The target was gliding motility protein GldC, from bacteria.

Target sequence: MKKSEIKFIITLDDKKIPEKIEWDASVIQEQTTAANAVMIALWDAKEKNTLRIDLWTKSMMKEDMKKFYHQSFLCMADNFERATGDVETSRAMQNFAQTLGEKMNLVMENKFVALKNN

Starting binder sequence: RTRLEAILEQLQAAVGDLVDKIEAKLQAPNFILVRFRYRVDGKPRSVLVRLAEIRRLSGDGDSPDALRAAIRYILENADELARLFPGNYRVEN

Predicted complex (target, then binder):
Amino acid sequence: MKKSEIKFIITLDDKKIPEKIEWDASVIQEQTTAANAVMIALWDAKEKNTLRIDLWTKSMMKEDMKKFYHQSFLCMADNFERATGDVETSRAMQNFAQTLGEKMNLVMENKFVALKNN
Amino acid sequence: RTRLEAILEQLQAAVGDLVDKIEAKLQAPNFILVRFRYRVDGKPRSVLVRLAEIRRLSGDGDSPDALRAAIRYILENADELARLFPGNYRVEN
């Protein structure tokens, strides 16, 4: 039996507000990374519901929070298709992520490019 | 010179000899998905991974040697990484 660990350490200020988030998910070598926001969603198979842990540090800027949500939505759209095989719903999620990006002025061309051969 | 071109040049310099092709797309500002096309036992293989994950694994972000080590690890362990973290790594044939 093999085990893998994901660890989060949250440093709180004197008012118990998150000041620092550090995390490590390395399976080979311990490697701590800093973050300013985290979203955790856990499926409880017994109760069939989603448990959420959502927090961010005092230094997380509102504009970065918008980018965080947009990027998270893009990831969820991509992962939904791989997890479920439901192409039509995934397409709807991707279209909505595009709409969100347009509203927040975060839209990019979103096409693969490669270097030209010389 | 676009931002994607600069990143592709950086990646090509680090691991161009390990792969057949490097592609990237900018899905949002600073949110870049990279595709490496390479071969395992003569058979084509692709792995998709975000640039930020590559840089996190490198521990340094921009060192060519560190980037090369991180990417080599990903290419050599792509199937295991995709099984353990199916939302972070995608393997295609």
């Amino acid at each position: 039996m093999k085990k893998s660990e994901i660890k989060f350490i949250i440093t709180l200020d004197d008012k118990k507000i998150p000041e620092k988030i550090e995390w490590d998910a390395s399976v080979i070598q311990e490697q701590t990374t800093a973050a300013n926001a985290v979203m955790i969603a856990l499926w409880d198979a017994k109760e069939k519901n989603t448990l959420r842990i959502d927090l961010w540090t005092k230094s997380m800027m509102k504009e970065d929070m918008k980018k965080f949500y947009h990027q998270s939505f893009l990831c969820m759209a991509d992962n939904f298709e791989r997890a479920t095989g439901d192409v039509e719903t995934s397409r709807a999620m991707q279209n909505f992520a595009q709409t969100l990006g347009e509203k927040m002025n975060l839209v990019m061309e979103n096409k693969f490019v490669a270097l030209k051969n010389n | 010179r676009t931002r994607l071109e600069a990143i592709l040049e950086q990646l090509q310099a680090a691991v161009g000899d390990l792969v057949d092709k490097i592609e990237a797309k900018l899905q949002a500002p600073n949110f870049i998905l990279v595709r490496f096309r390479y071969r395992v036992d003569g058979k084509p293989r692709s792995v998709l991974v975000r640039l930020a994950e590559i840089r996190r694994l490198s521990g340094d972000g921009d060192s060519p040697d560190a980037l090369r080590a991180a990417i080599r690890y990903i290419l050599e362990n792509a199937d295991e990484l995709a099984r353990l973290f199916p939302g972070n790594y995608r393997v295609e044939n």

All structures and binding outcomes described here were predicted by computation, and none was measured.

Against the target, the Leu26His variant was predicted to perform better than the parent, the starting binder. In the binder's first strand, Leu26 had packed against target Met108 and shared a backbone hydrogen bond with target Asn110. The more polar histidine kept only the packing, so the contacts did not explain the gain. The substitution was carried forward.

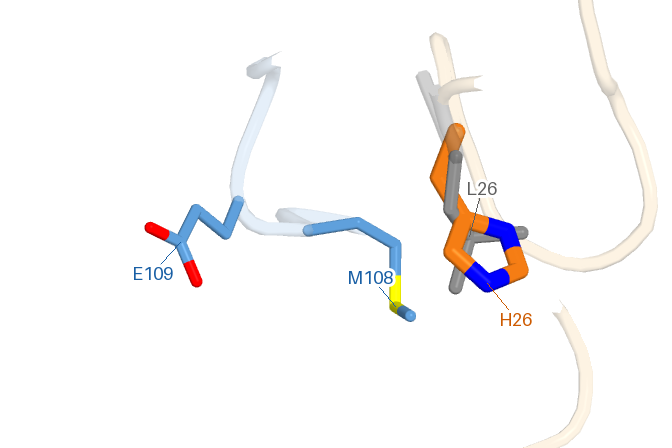
Leu26His beside target Met108 and Glu109, with the old side chain in gray, the new one in orange and target residues in blue. Each close-up shows one of several predicted models, with close polar atoms joined by dashes; some don't hold up in repeat predictions, and the text doesn't count them.

The Lys21Trp+Pro29Met+Gly87Ser substitutions boosted predicted affinity. In the first strand, Trp21 lay against target Ala114 and Asn118, which lysine had only grazed. Loop residue Met29 kept proline's packing with target Leu106 and Met108, reached target Lys67, and made backbone hydrogen bonds to target Gln71 and Leu106, the latter possibly enabled by the amide hydrogen that proline lacks. Ser87, in another loop, added packing with target Cys75 and a hydrogen bond to target Asn79. These gains may together have outweighed a lost salt bridge between binder Arg50 and target Asp78. This variant became the parent.

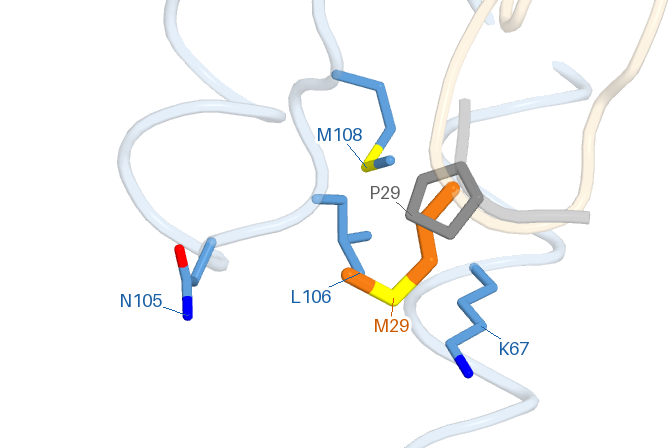
Pro29Met with target Lys67, Asn105, Leu106 and Met108.

When Gln27Thr+Phe31Leu+Arg56Gln was introduced, the prediction was much looser binding. Thr27, in the first strand, largely lost glutamine's contact with target Leu74. In the second strand, Phe31 had spanned target Gln71, Leu74 and Cys75, whereas leucine reached only Gln71. In the second helix, Gln56 exchanged arginine's packing against target Trp23 and Thr33 for a hydrogen bond to Thr33. All three side chains were smaller, suggesting a shared cost in buried surface.

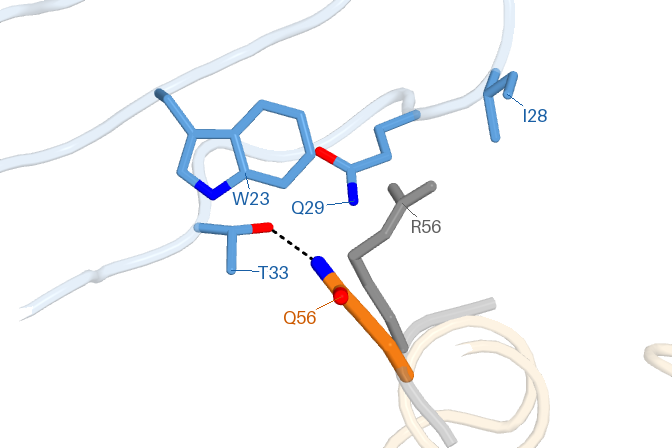
Arg56Gln with target Trp23, Ile28, Gln29 and Thr33.

The Glu9Arg+Leu81Trp+Pro86Trp variant was set against the parent, and its modelled binding was far inferior. Arg9 preserved the first helix's contact with target Leu115. In the third helix, however, Trp81 lost leucine's packing against target Ile28, while loop residue Trp86 rested on target Arg82 without proline's backbone hydrogen bond to it. The bulky rings may have fitted poorly, though neither was tested alone.

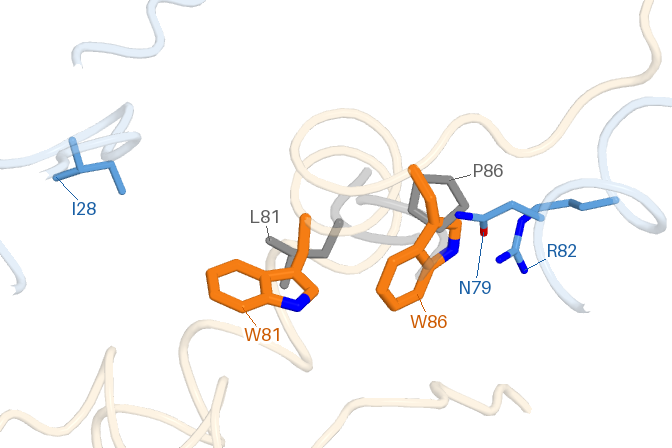
Pro86Trp and Leu81Trp with target Ile28, Asn79 and Arg82.

In silico, the affinity of Glu23Gln+Ala24Ile+Phe85Met declined sharply relative to the parent. The two first-strand positions kept their contacts, Gln23 with target Phe112 and Ala114, and Ile24 through its backbone with target Val113. Loop residue Met85 lost phenylalanine's packing against target Ile28, and binder Trp21 moved from target Ala114 and Asn118 to Lys116. The branched isoleucine may have disturbed the neighboring target segment, but its effect was not isolated.

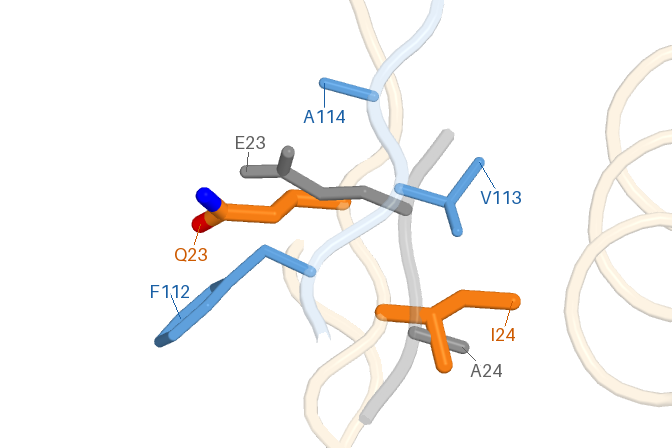
Glu23Gln and Ala24Ile with target Phe112, Val113 and Ala114.

Leu57Phe left predicted affinity essentially as it was. The larger ring in the second helix packed against target Ile28, which leucine had scarcely reached, while binder Gln27 lost contact with target Leu74. The changes may have offset each other, and the parent was retained.

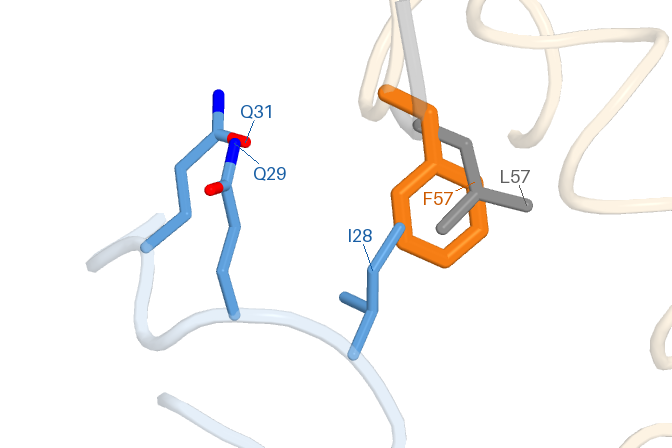
Leu57Phe with target Ile28, Gln29 and Gln31.

Against the target, the Met29Asp variant was predicted to perform worse than the parent. Aspartate formed a salt bridge with target Lys67 and kept both the backbone bond to target Leu106 and the contact with target Met108. It gave up packing against Lys67 and Leu106, along with the hydrogen bond to target Gln71. The charge pair apparently could not replace a long nonpolar side chain in this loop.

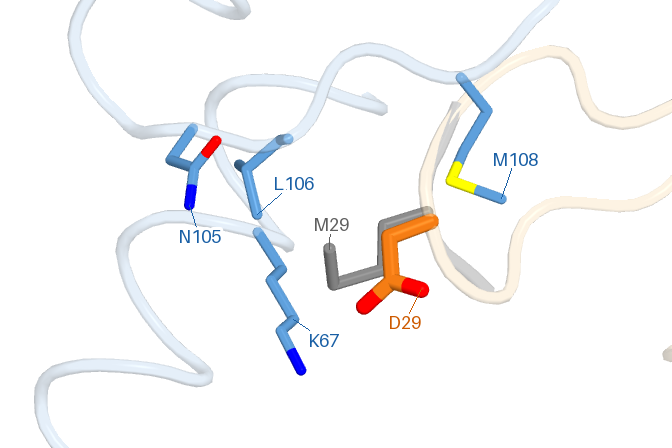
Met29Asp with target Lys67, Asn105, Leu106 and Met108.

The Tyr73Phe+Phe85Trp+Ser87Asp substitutions had little effect on computed affinity. Phe73, in the third helix, withdrew from target Ile28, while Trp85 kept that contact and added target Trp23. Asp87 retained the hydrogen bond to target Asn79 and gained a salt bridge with target Arg82, but lost packing with target Cys75. Gains and losses seemed to balance, and the variant was not adopted.

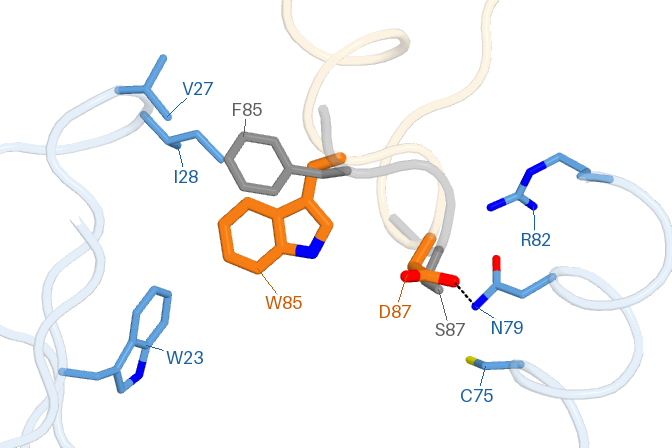
Ser87Asp and Phe85Trp with target Trp23, Val27, Ile28, Cys75, Asn79 and Arg82.

With Arg3Glu+Leu57Phe+Gly59Arg, the prediction was tighter binding. Position 3, in the first helix, had no stable target contact before or after. Phe57 now only brushed target Gln31, and loop residue Arg59 lightly touched target Gln29, Glu30 and Gln31, where glycine had approached Gln31 alone. These marginal contacts did not explain the improvement, and Leu57Phe alone had been neutral. All three substitutions entered the parent.

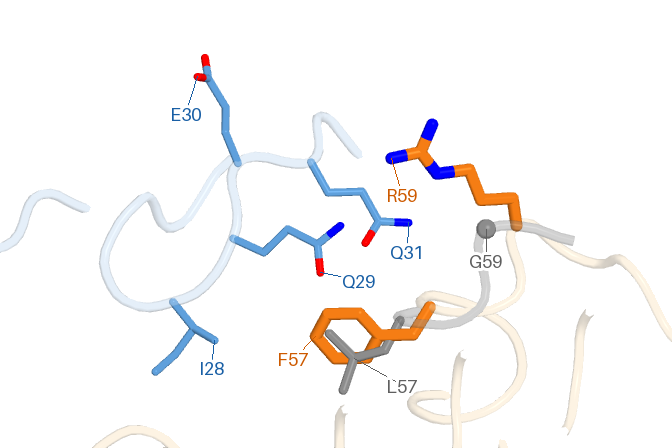
Gly59Arg and Leu57Phe with target Ile28, Gln29, Glu30 and Gln31.

Compared with this parent, His26Leu+Phe31Thr+Leu84Arg was far inferior in predicted binding, and no reliable bound arrangement emerged. Besides reversing the earlier substitution beside target Met108, it removed the ring covering target Gln71, Leu74 and Cys75 and put a charge where the third helix had met target Val27 and Ile28. Loss of nonpolar packing was a plausible cause, but no new contacts could be assigned.

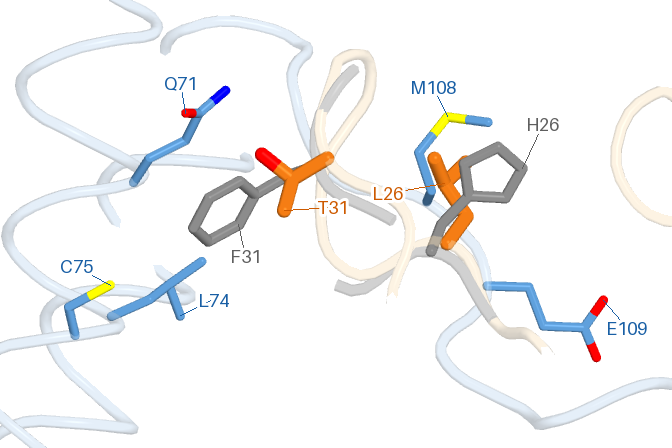
Phe31Thr and His26Leu laid onto the parent's pose, with target Gln71, Leu74, Cys75, Met108 and Glu109.

In silico, the affinity of Leu8Pro fell far below that of the parent. From the first helix, leucine had covered target Val113, Ala114 and Leu115, whereas proline reached only Leu115. Binder Trp21 and Ile22 also lost target Asn118. Proline offers less nonpolar reach and interrupts helical hydrogen bonding, so it probably weakened both this hydrophobic contact and the helix supporting it.

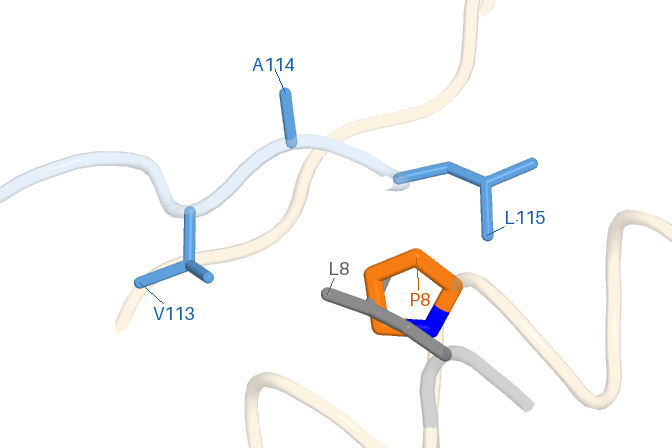
Leu8Pro with target Val113, Ala114 and Leu115.

Arg35Leu+Tyr73Lys+Glu80Gln greatly weakened predicted affinity. In the second strand, Leu35 lost arginine's packing against target Phe112. In the third helix, Lys73 lost both tyrosine's packing against target Ile28 and its hydrogen bond to that residue's backbone, while Gln80 kept little of glutamate's contact with Ile28. The binder also shifted on the target, consistent with two separate patches loosening at once.

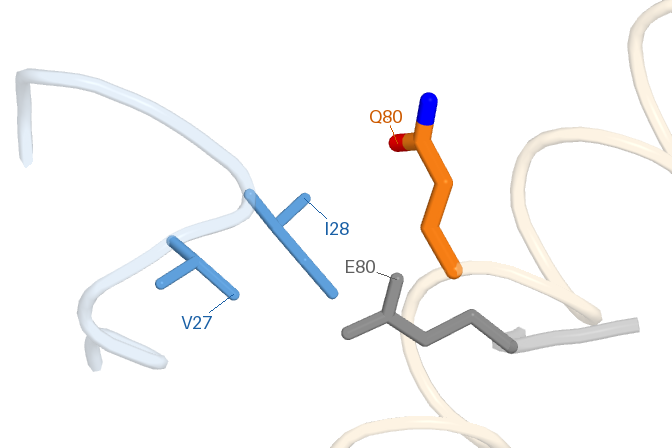
Glu80Gln with target Val27 and Ile28.

Against the target, the Arg59Ala variant was predicted to perform on par with the parent. Arginine's faint contacts with target Gln29, Glu30 and Gln31 shrank to one with Gln31. This suggested that the long, charged side chain was dispensable and had not itself driven the earlier gain. The parent was kept.

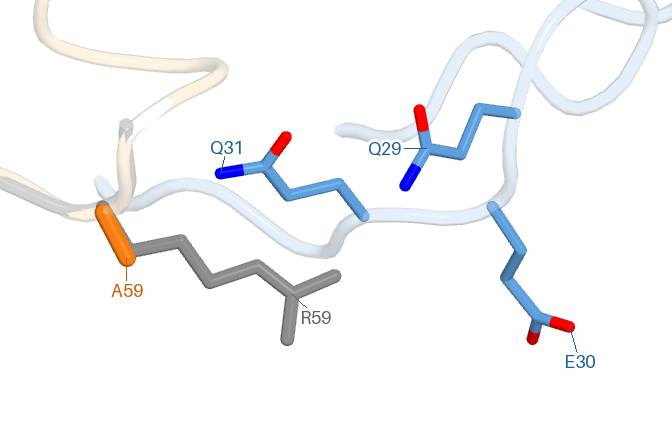
Arg59Ala with target Gln29, Glu30 and Gln31.

The Ile22Val substitution preserved modelled affinity and was not carried forward. This first-strand position hydrogen-bonded to target Asn118 through its backbone in both designs, which probably explained why a slightly smaller branched side chain served equally well.

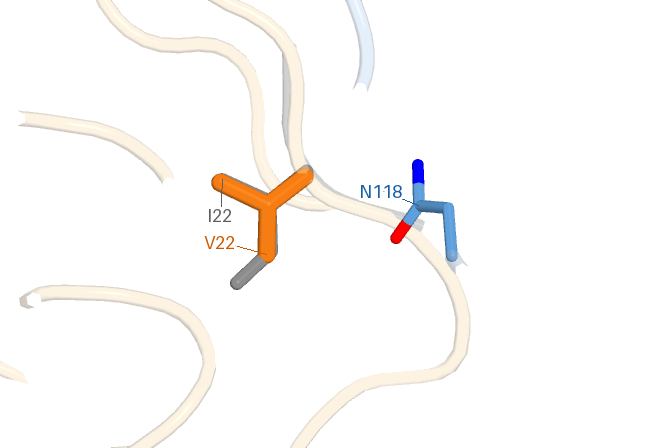
Ile22Val with target Asn118.

When Arg50Leu was introduced, predicted binding held steady. Arg50, in the third strand, had already lost its salt bridge to target Asp78 and only skimmed target Cys75, and leucine made no lasting contact. There was apparently little to lose, and the parent stood.

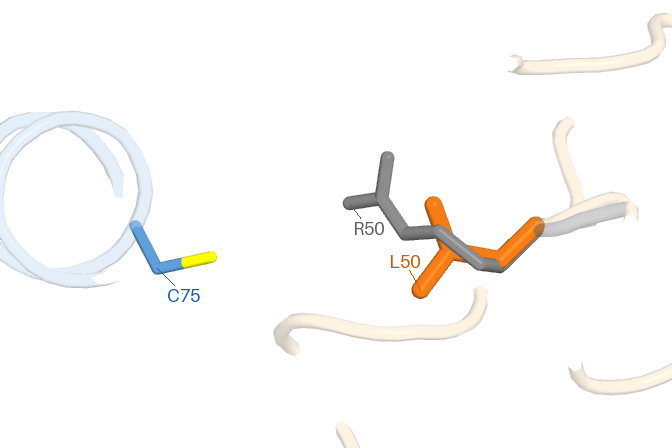
Arg50Leu with target Cys75.

The Leu8Val+Glu23Val+Pro86Tyr variant was set against the parent, and its computed binding was far inferior, with no dependable placement on the target. The original residues had packed against target Val113 to Leu115, packed against target Phe112, and hydrogen-bonded to target Arg82, respectively. Shortening Leu8 and replacing Pro86 with an aromatic residue echoed earlier unfavorable variants, but the individual contributions remained unresolved.

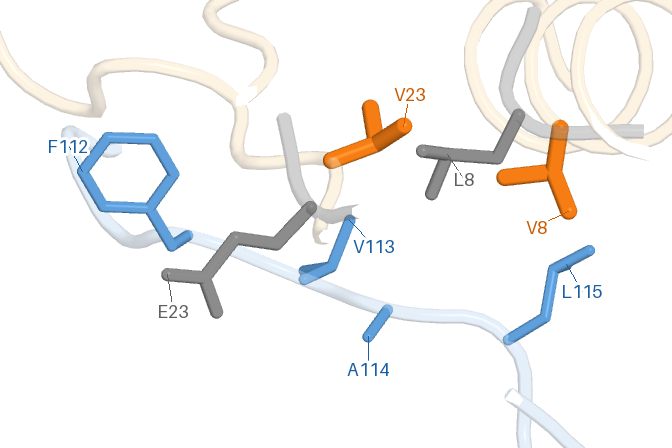
Leu8Val and Glu23Val laid onto the parent's pose, with target Phe112, Val113, Ala114 and Leu115.

In silico, the affinity of Ala24Val+Arg59Asn+Arg90Val declined steeply. Val24 kept the backbone bond to target Val113, and Asn59 gained a hydrogen bond to target Gln31. In the fourth strand, Arg90 had formed a salt bridge with target Asp78 and packed against target Arg82 despite their like charges, and valine lost both interactions. As in the variant containing Ala24Ile, binder Trp21 left target Asn118. Branching at position 24 and the lost salt bridge were therefore both possible causes.

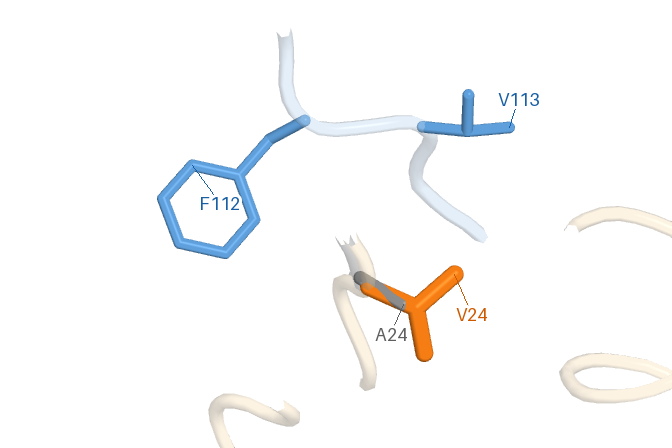
Ala24Val with target Phe112 and Val113.

Trp21Thr+Arg56Gln+Ser87Ala markedly weakened predicted affinity. Thr21 lost the ring's packing against target Ala114 and Asn118, while Ala87 lost serine's hydrogen bond to target Asn79 and its contact with target Cys75. Gln56 this time remained against target Trp23 and Thr33 and hydrogen-bonded to target Gln29 and Thr33. The contacts thus pointed toward positions 21 and 87, without excluding a cost at 56.

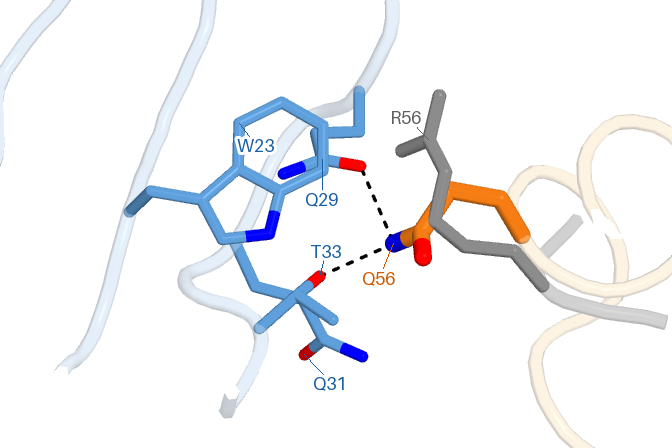
Arg56Gln with target Trp23, Gln29, Gln31 and Thr33.

Against the target, the Glu80Leu variant was predicted to match the parent. Packing from this third-helix position moved from target Ile28 to the adjacent Val27. One nonpolar contact seemed to replace another, with no evident need for the charge, and the substitution was not retained.

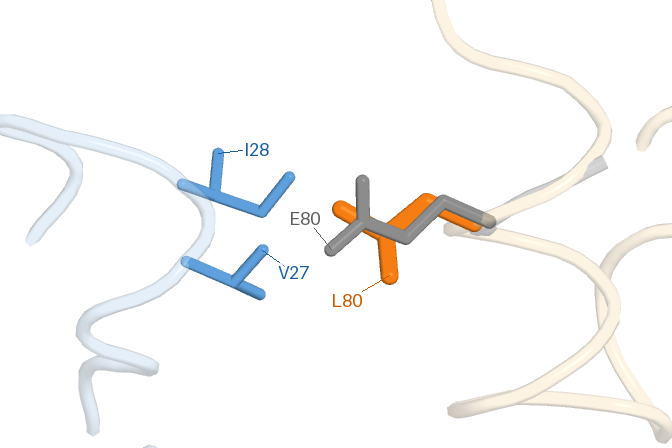
Glu80Leu with target Val27 and Ile28.

The best design overall carried Arg3Glu+Lys21Trp+Leu26His+Pro29Met+Leu57Phe+Gly59Arg+Gly87Ser. It was predicted to bind far better than the starting binder, with a confidently modelled interface.

Final binder sequence: RTELEAILEQLQAAVGDLVDWIEAKHQAMNFILVRFRYRVDGKPRSVLVRLAEIRRFSRDGDSPDALRAAIRYILENADELARLFPSNYRVEN

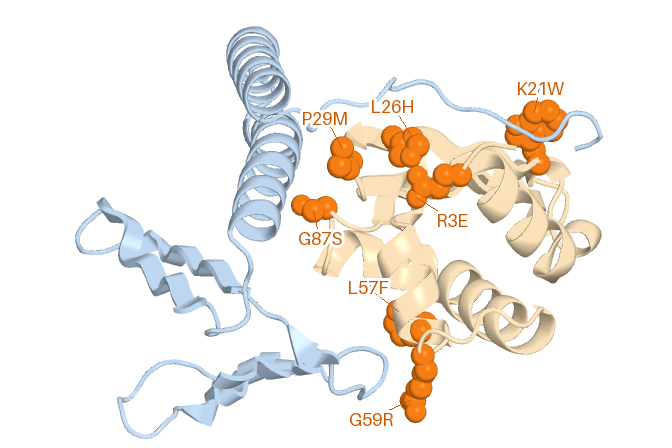
The whole final complex, with the target in pale blue, the binder in pale orange and side chains differing from the start as orange spheres.

Taken together, the predictions favored a binder that held the target segment from Leu106 to Asn118 through backbone hydrogen bonds and nonpolar packing. Binder positions 22, 24 and 29 supplied the backbone bonds. Single substitutions supported leucine over proline at 8, histidine over leucine at 26, and methionine over aspartate at 29. Combined substitutions suggested, less firmly, a large ring at 21, a small residue at 24, and arginine at 35 against target Phe112.

On the target helix spanning Gln71 to Arg82, the favored design presented an aromatic ring at binder position 31, proline at 86, a small hydrogen-bonding side chain at 87 and a positive charge at 90 for target Asp78. Target Val27 and Ile28 were covered by binder Tyr73, Glu80, Leu81 and Leu84, and target Trp23 and Thr33 by binder Arg56. These preferences also rested mainly on combined substitutions, whereas positions 22, 50, 57, 59 and 80 each tolerated an individual change.

The predictions argued against proline at position 8 and against trading nonpolar packing for a salt bridge at 29. More tentatively, they disfavored smaller side chains at 21 and 31, branched ones at 24, bulky rings at 81 and 86, and positive charges at 73 and 84.